# Substitutions in a minibinder against an AbiEi antitoxin domain protein

The target was the AbiEi antitoxin C-terminal domain-containing protein from Eubacteriales.

Target sequence: MLYEYLKGNYEPGEPIFSGDISISGLSEENLRYHLKRLTDDGILCRFEAGIYYFPRTDIFGEKMALTADTVVLHKYVRRRGKRVGYYSGYTLANRMGLSAQVPLTEEITSNYAPAQVRELTIKNRKYILRRPVVEVTDENVAVLQFLDCLKDLEKCAEEEPKVCGRILSGYAREHALTKSAVDRFLAMYPLKIYKAIYETGVGYVSAQGQGNI

Starting minibinder: MKELHNLFRQLVEVAQSENPDKAEAERLKSQIEAAAIRAGYAPVFGGKLPKTFKEIFDFLEKIDKQ

Predicted complex (target, then binder):
């Protein structure tokens, strides 16, 4: 019963959070017992208490251990395929090309963050979790990332403001960010974002969809 | 705070125009000062309206610190 449920709902290497499992007629105590059984039998691997996965092997037959980065991705960024967060701060700046430095601590903004700011360590990897200004969805994630880059520009960017403006204008075009889409969220950000818009020249003109770019 | 956001958004648009409308900029500065006072800030520009856009945008740090 549990094995067939897990096999039908999870891929090899995908984290299984025991708190996400709900099977009619199965208590939490019995769930823990059966998860332990499957683990002892070698059917599952245990990452840590409450987190399991079906083993996966590389092309050489070597077992691929589940990583902290993969657990964090599936818990805080894409939970069961649904967008619930995004990488932010220095992590986002690096991925957008605003900084060449790869951060040692990953920064994440997530609907599942337990506090406004929380430091987290998983398997000696450090993360910073932050609550978003609004619930993160597939519809709004691009505009939230755009605005986060502007909010954090002075702290996180290494490129000159006009270079950052060109990069962010290209991002806005790629994701079809309109003036109305951006304006919907601007009031939820610190006022310093207008300094960043002014200095980068990304401005309302570059972010606005009425033929402004 | 919503009012201040709208005013600063308009000011950025003026500041980024090729030939900034000086009268519009002055109206926006006065409206920003009035809105900041209504939000509970003392004479927020040090008792004088800022003369440059840089000074106005530097003021945003003080507002955000509340």
């Amino acid at each position: 019963m549990l094995y067939e449920y897990l096999k039908g709902n999870y891929e090899p290497g995908e984290p299984i959070f025991s708190g996400d499992i709900s099977i009619s007629g199965l208590s939490e105590e019995n769930l823990r017992y059966h998860l332990k059984r499957l683990t002892d039998d070698g059917i599952l691997c245990r990452f840590e208490a409450g987190i399991y996965y079906f083993p996966r092997t590389d092309i050489f037959g070597e077992k691929m251990a589940l990583t902290a980065d993969t657990v964090v991705l599936h818990k805080y960024v894409r939970r069961r395929g649904k967008r619930v967060g995004y990488y932010s701060g220095y992590t986002l700046a690096n991925r957008m090309g605003l900084s060449a430095q790869v951060p040692l601590t990953e920064e994440i903004t997530s609907n599942y963050a337990p506090a406004q700011v929380r430091e987290l360590t998983i398997k000696n990897r450090k993360y910073i979790l932050r609550r978003p200004v609004v619930e993160v969805t597939d519809e709004n994630v691009a505009v939230l990332q755009f605005l986060d880059c502007l909010k954090d520009l002075e702290k996180c960017a290494e490129e000159e403001p006009k270079v950052c403006g060109r990069i962010l204008s290209g991002y806005a075009r790629e994701h079809a960010l309109t003036k109305s889409a951006v304006d919907r969220f601007l009031a939820m950000y610190p006022l310093k974002i207008y300094k960043a818009i002014y200095e980068t020249g990304v401005g309302y003109v570059s972010a606005q969809g009425q033929g402004n770019i | 705070m919503k009012e201040l956001h709208n005013l600063f958004r308009q000011l950025v648009e003026v500041a980024q125009s090729e030939n900034p409308d000086k009268a519009e900029a002055e109206r926006l500065k006065s409206q920003i000062e009035a809105a900041a006072i209504r939000a509970g800030y003392a004479p927020v520009f040090g008792g004088k309206l800022p003369k440059t856009f840089k000074e106005i945008f530097d003021f945003l740090e003080k507002i955000d610190k509340q």

All structures and binding outcomes described here were predicted computationally, and none was measured.

## Round 1: Glu13→Asn + Ala15→Gln

Both substitutions fell in binder helix 1, where Glu13 grazed the target's Lys179 and Ala15 rested against its Tyr198. The pair was predicted to impair binding, so the starting design remained the template, the best design so far.

The variant could not be placed reliably on the target. A longer, polar glutamine may have suited the tyrosine ring poorly, but its effect could not be separated from the loss of charge at position 13.

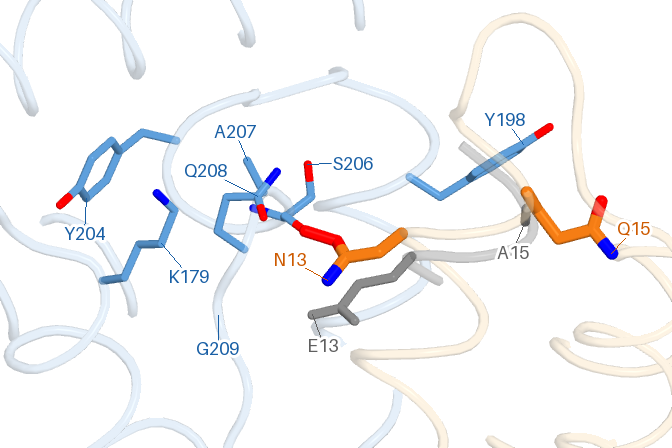
Glu13→Asn + Ala15→Gln, with old side chains in gray, new ones in orange, and target residues, including Lys179 and Tyr198, in blue. In every panel, a dashed line is a polar contact in that particular model; the description keeps to bonds found in a majority of the models.

## Round 2: His5→Val + Arg9→Val

His5, in binder helix 1, lay against target Ala187, Leu191 and Tyr194, and hydrogen-bonded to Tyr194 and the backbone of Ala187 and Tyr189. Binder Arg9 also touched Tyr194, close to the like charge of target Lys179. Computed binding went down sharply with the two valines.

No dependable pose emerged. Valine cannot form histidine's side-chain hydrogen bonds and is a mediocre helix former, so either substitution could have contributed.

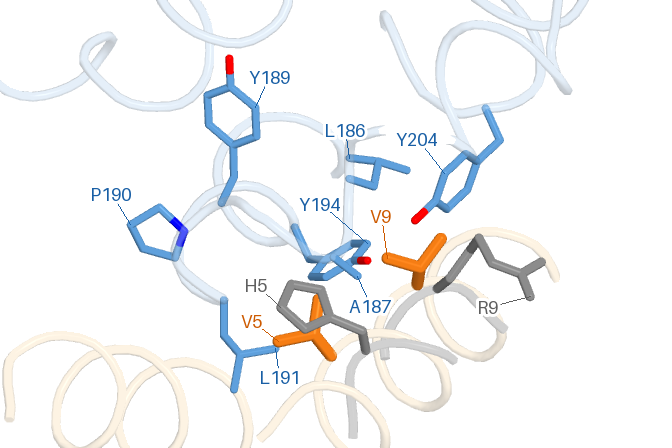
His5→Val + Arg9→Val, overlaid on the template's pose, with target Ala187, Tyr189, Leu191 and Tyr194.

## Round 3: Phe57→Leu + Asp64→Glu

In binder helix 4, Phe57 lay across target Tyr194, Lys195 and Tyr198. Asp64, in the same helix, touched target Pro190 and Leu191 and hydrogen-bonded to the backbone of Leu191 and Lys192. Together the substitutions were expected to reduce affinity, and neither was kept.

The new contacts were too uncertain to read. Leucine may have covered the tyrosines less well, or glutamate's extra methylene may have carried the carboxylate past its backbone partners.

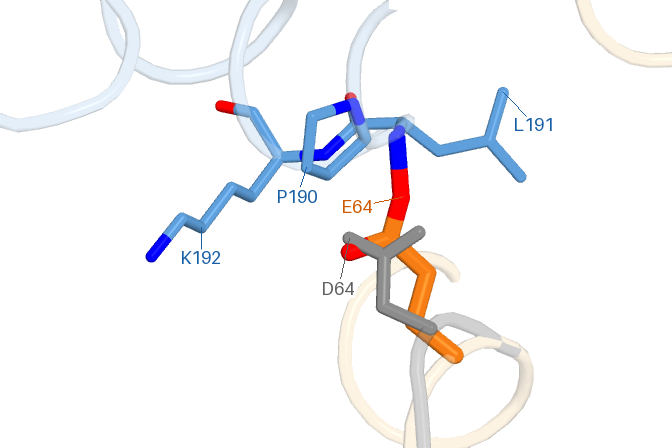
Asp64→Glu beside target Pro190, Leu191 and Lys192.

## Round 4: Leu60→Ala

Leu60, in binder helix 4, pressed against target Leu191 and Lys192. Shortening it to alanine was predicted to improve binding greatly, and this variant became the template.

Ala60 still touched Leu191 but no longer reached Lys192, while over in helix 1, binder Val12 gained a contact with target Ile197. The leucine had probably been too bulky, and trimming it may have let both helices settle better against the target.

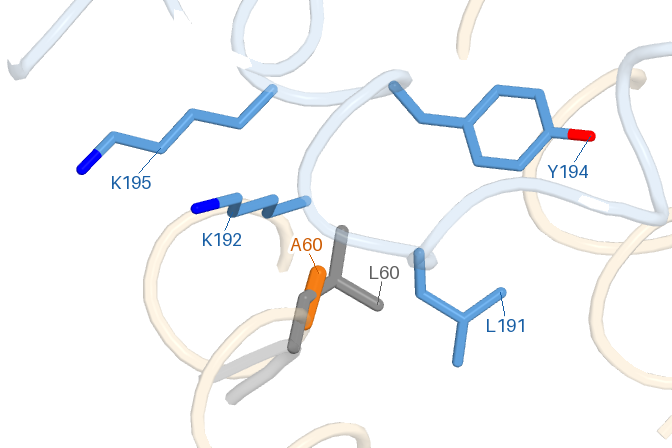
Leu60→Ala with target Leu191, Lys192, Tyr194 and Lys195.

## Round 5: Phe8→Leu + Glu61→Trp

Phe8, in binder helix 1, contacted target Leu191 and Tyr194. Glu61, in helix 4, lay against target Lys192 and near the similarly charged Glu154. This combination was expected to hurt binding, and the template stayed as it was.

Leu8 kept both partners. Trp61 touched target Glu154, Lys192 and Lys195 and hydrogen-bonded to Glu154. Binder Asp64 also gained contact with Lys192, but binder Gln16 lost its hydrogen bond to the backbone of target Ile197. With so much added contact, the structure offered no clear explanation for the decline.

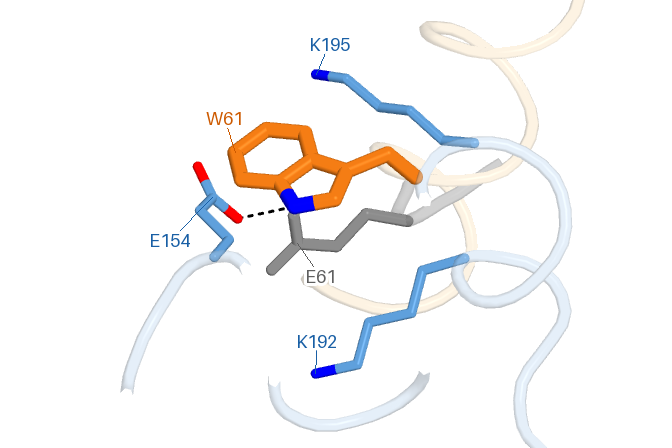
Glu61→Trp among target Glu154, Lys192 and Lys195.

## Round 6: Phe8→Leu + Ala60→Asp

Binder Phe8 and Ala60 both touched target Leu191, with Phe8 also reaching Tyr194. Computed binding fell steeply when they were replaced, and the variant was dropped.

Its position on the target was unresolved. A plausible cause was the aspartate, since a carboxylate set against leucine gives up water without gaining a polar partner, though this round alone could not assign the blame.

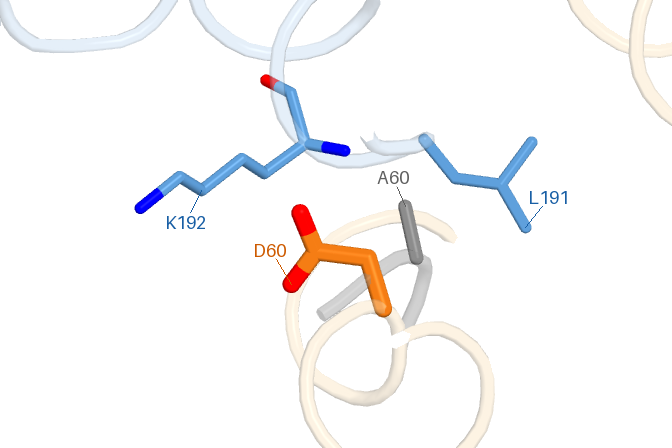
Ala60→Asp next to target Leu191 and Lys192.

## Round 7: Phe8→Leu

Here the binder's Phe8, the ring against target Leu191 and Tyr194, was replaced on its own. Predicted binding was essentially unchanged, and the template kept phenylalanine.

Leu8 touched the same residues, so a sizeable aliphatic side chain apparently sufficed. Binder Asp58 lost both a salt bridge to target Lys195 and an unfavorable approach to target Glu199. By comparison, the losses in rounds 5 and 6 now pointed to Trp61 and Asp60, at least in the company of Leu8.

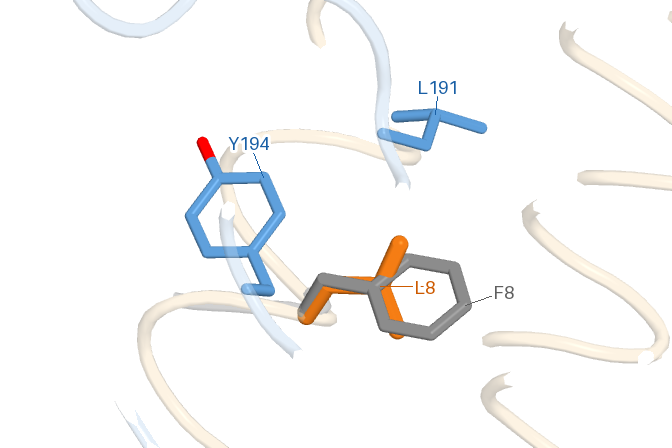
Phe8→Leu against target Leu191 and Tyr194.

## Round 8: His5→Leu

Binder His5 still made its hydrogen bonds to target Tyr194 and the backbone of Ala187 and Tyr189. Leucine in its place was expected to reduce affinity severely and was not carried forward.

There was no trustworthy pose to inspect. Because leucine offers roughly similar bulk without polar atoms, the result suggested that the imidazole's hydrogen bonds mattered, which would also fit round 2.

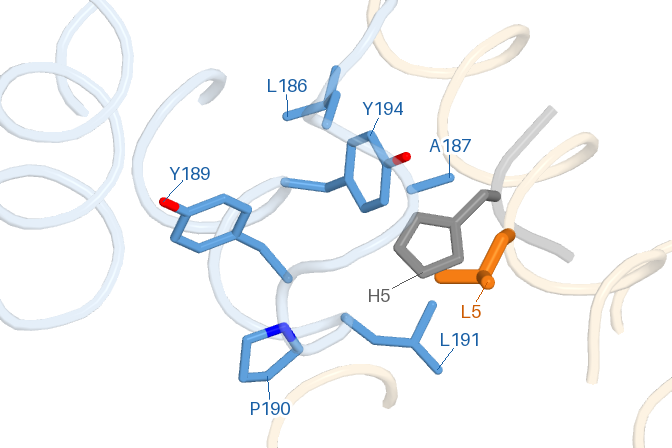
His5→Leu with target Ala187, Tyr189, Leu191 and Tyr194.

## Round 9: Val12→Leu + Glu13→Asp

In binder helix 1, Val12 touched target Tyr194 and Ile197, and Glu13 by now formed a salt bridge with target Lys179. The double substitution was expected to enhance affinity, and it became the new template.

Leu12 lay against target Ile197 and Tyr198, while Asp13 preserved the salt bridge. Binder His5 and Gln16 lost their hydrogen bonds to the backbone of target Ala187 and Ile197, respectively, so those bonds appeared dispensable. Leucine's longer reach and preference for helices may have helped, although neither substitution was tested alone.

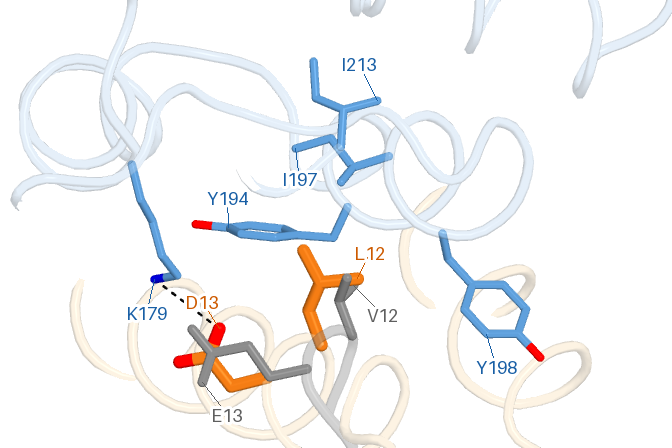
Val12→Leu + Glu13→Asp with target Lys179, Tyr194, Ile197 and Tyr198.

## Round 10: Leu4→Ile + Phe8→Val

Leu4 and Phe8, a turn apart in binder helix 1, both leaned on target Leu191, and Phe8 also met Tyr194. The prediction was that these substitutions would impair binding badly, so the template stood.

Ile4 and Val8 retained the same partners, leaving the loss unexplained by contacts alone. Two β-branched residues may have destabilized the helix, or valine may have been too small to fill the ring's space.

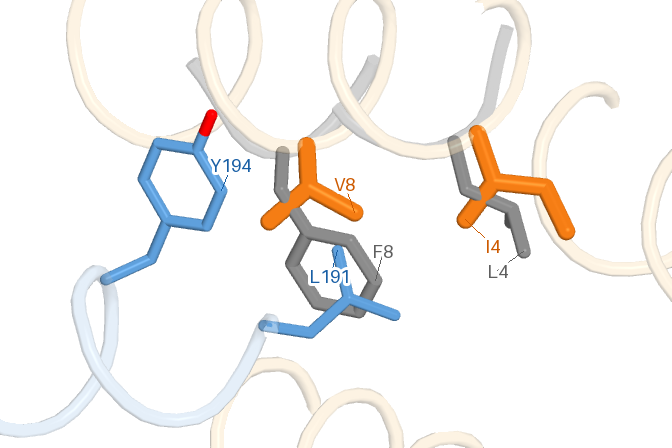
Leu4→Ile + Phe8→Val beside target Leu191 and Tyr194.

## Round 11: Phe57→Asp + Glu61→Gln

Binder Phe57 covered target Tyr194, Lys195 and Tyr198, while binder Glu61 touched target Lys192 and now formed a salt bridge with Lys195. Computed binding went far down, and both substitutions were discarded.

The variant found no convincing placement. Exchanging an aromatic ring for a small charged group beside the tyrosines was probably costly, in keeping with round 3, but neutralizing Glu61 could have added to the damage.

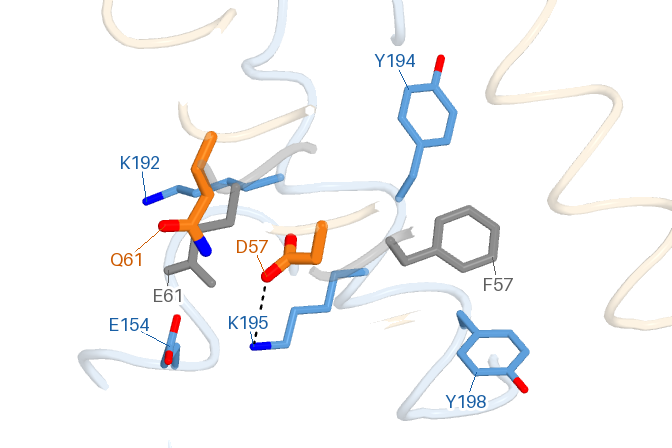
Phe57→Asp + Glu61→Gln with target Glu154, Lys192, Tyr194, Lys195 and Tyr198.

## Round 12: Phe8→Leu + Leu12→Ile

Along binder helix 1, Phe8 met target Leu191 and Tyr194, and Leu12 met target Ile197 and Tyr198. Changing both was expected to hurt binding, which left the template in place.

Each new side chain kept its predecessor's partners. Since Phe8→Leu had been neutral on an earlier template, suspicion fell on Ile12. Like the original valine, it branches at the β-carbon and may have fitted this helical site less comfortably than leucine.

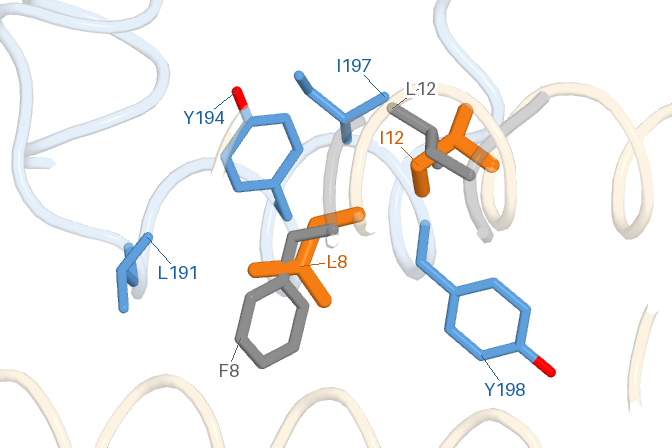
Phe8→Leu + Leu12→Ile against target Leu191, Tyr194, Ile197 and Tyr198.

## Round 13: Phe8→Tyr + Ala15→Leu

Binder Phe8 sat against target Leu191 and Tyr194, and two turns along, Ala15 offered its methyl group to target Tyr198. Computed binding went up with this pair, and both substitutions entered the template.

Tyr8 and Leu15 kept those partners. Around them, binder Arg9 gained contact with target Leu186 and binder Leu12 with target Tyr194, while binder Phe53 lost touch with Tyr198. Leu15 may have covered that ring more fully as Tyr8 preserved the aromatic packing, but the gain could be credited only to the pair.

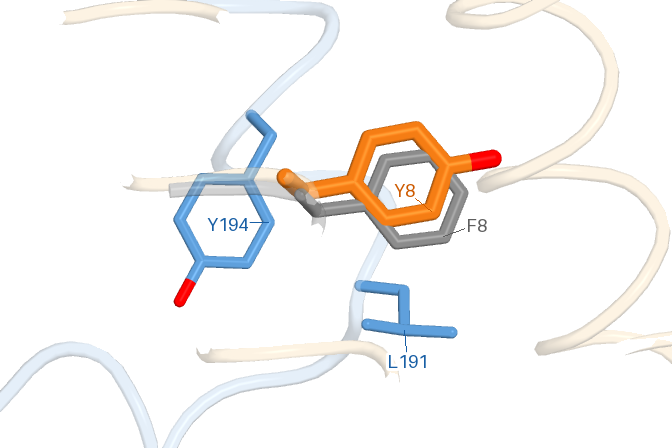
Phe8→Tyr beside target Leu191 and Tyr194.

## Round 14: Tyr8→Pro

Tyr8 reached from within binder helix 1 to target Leu191 and Tyr194. Proline there was predicted to impair binding drastically, so tyrosine stayed.

The complex could not be modelled with confidence. Proline lacks the amide hydrogen that a helix needs, and it probably distorted helix 1 while also removing a large contact surface.

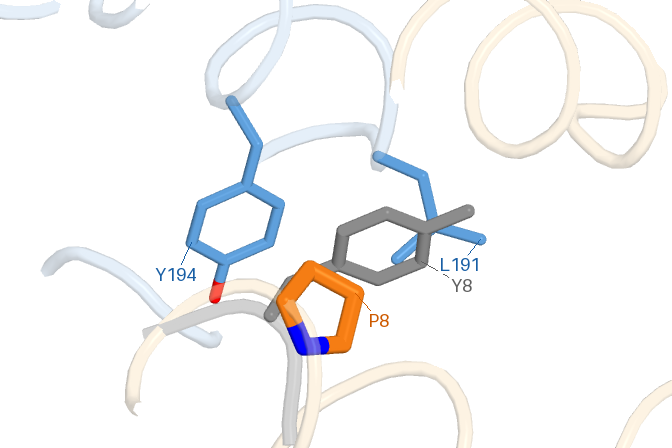
Tyr8→Pro with target Leu191 and Tyr194.

## Round 15: His5→Phe

Binder His5 nestled against target Ala187, Leu191 and Tyr194, hydrogen-bonding to Tyr194 and the backbone of Tyr189. Phenylalanine was expected to reduce affinity by a wide margin, and histidine was retained.

Phe5 kept those packing partners, added target Tyr189 and Pro190, and preserved the bond from its own backbone to Tyr194. The side-chain hydrogen bonds disappeared, however, and binder Arg9 lost contact with target Asp183 and Leu186. As with leucine, nonpolar bulk seemed a poor replacement for histidine's polar interactions.

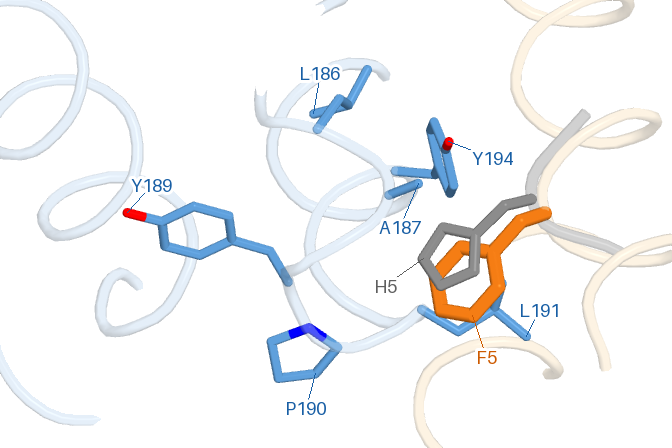
His5→Phe among target Ala187, Tyr189, Pro190, Leu191 and Tyr194.

## The final design

The best design was the template from round 13, which carried Phe8→Tyr + Val12→Leu + Glu13→Asp + Ala15→Leu + Leu60→Ala. Its interface was modelled with confidence, and its predicted binding was far better than that of the start.

Final sequence: MKELHNLYRQLLDVLQSENPDKAEAERLKSQIEAAAIRAGYAPVFGGKLPKTFKEIFDFAEKIDKQ

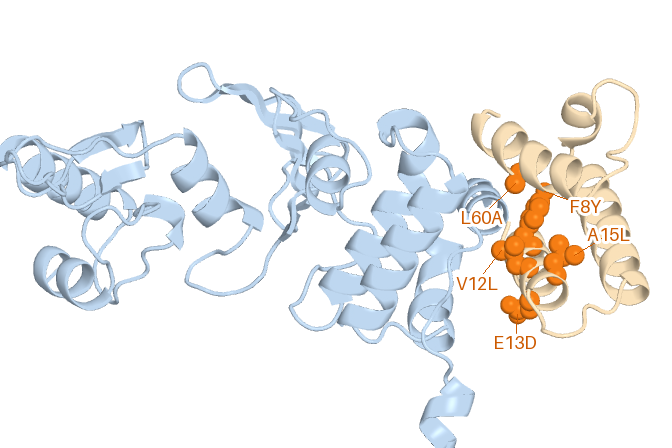
The whole final complex, with the target in pale blue, the binder in pale orange, and side chains that differ from the start as orange spheres.

## What this target wants from a binder

The predictions favored two helices covering the target's Leu191, Tyr194, Ile197 and Tyr198, with polar contacts around that patch. On binder helix 1, they favored histidine at position 5 for its hydrogen bonds and a large side chain at 8, where phenylalanine, tyrosine and leucine were all accommodated. Leucines at 12 and 15 faced target Tyr198, and an acidic residue at 13 paired with target Lys179, although the evidence for these came from paired substitutions.

On binder helix 4, the clearest preference was for a small, nonpolar alanine at 60, which joined binder Met1, Leu4 and Ile63 around target Leu191. The best design also retained Phe57 against the target's tyrosines, Asp64 against its backbone, and Asp58 and Glu61 beside its Lys195, though none of these was varied alone.

The predictions argued against nonpolar replacements for binder His5, proline at 8, bulk or negative charge at 60, and tryptophan at 61. More tentatively, they disfavored β-branched residues along the contact face of helix 1 and loss of the ring at 57. Side chains that touched more of the target did not necessarily improve computed binding, and the largest predicted gain came from making one smaller.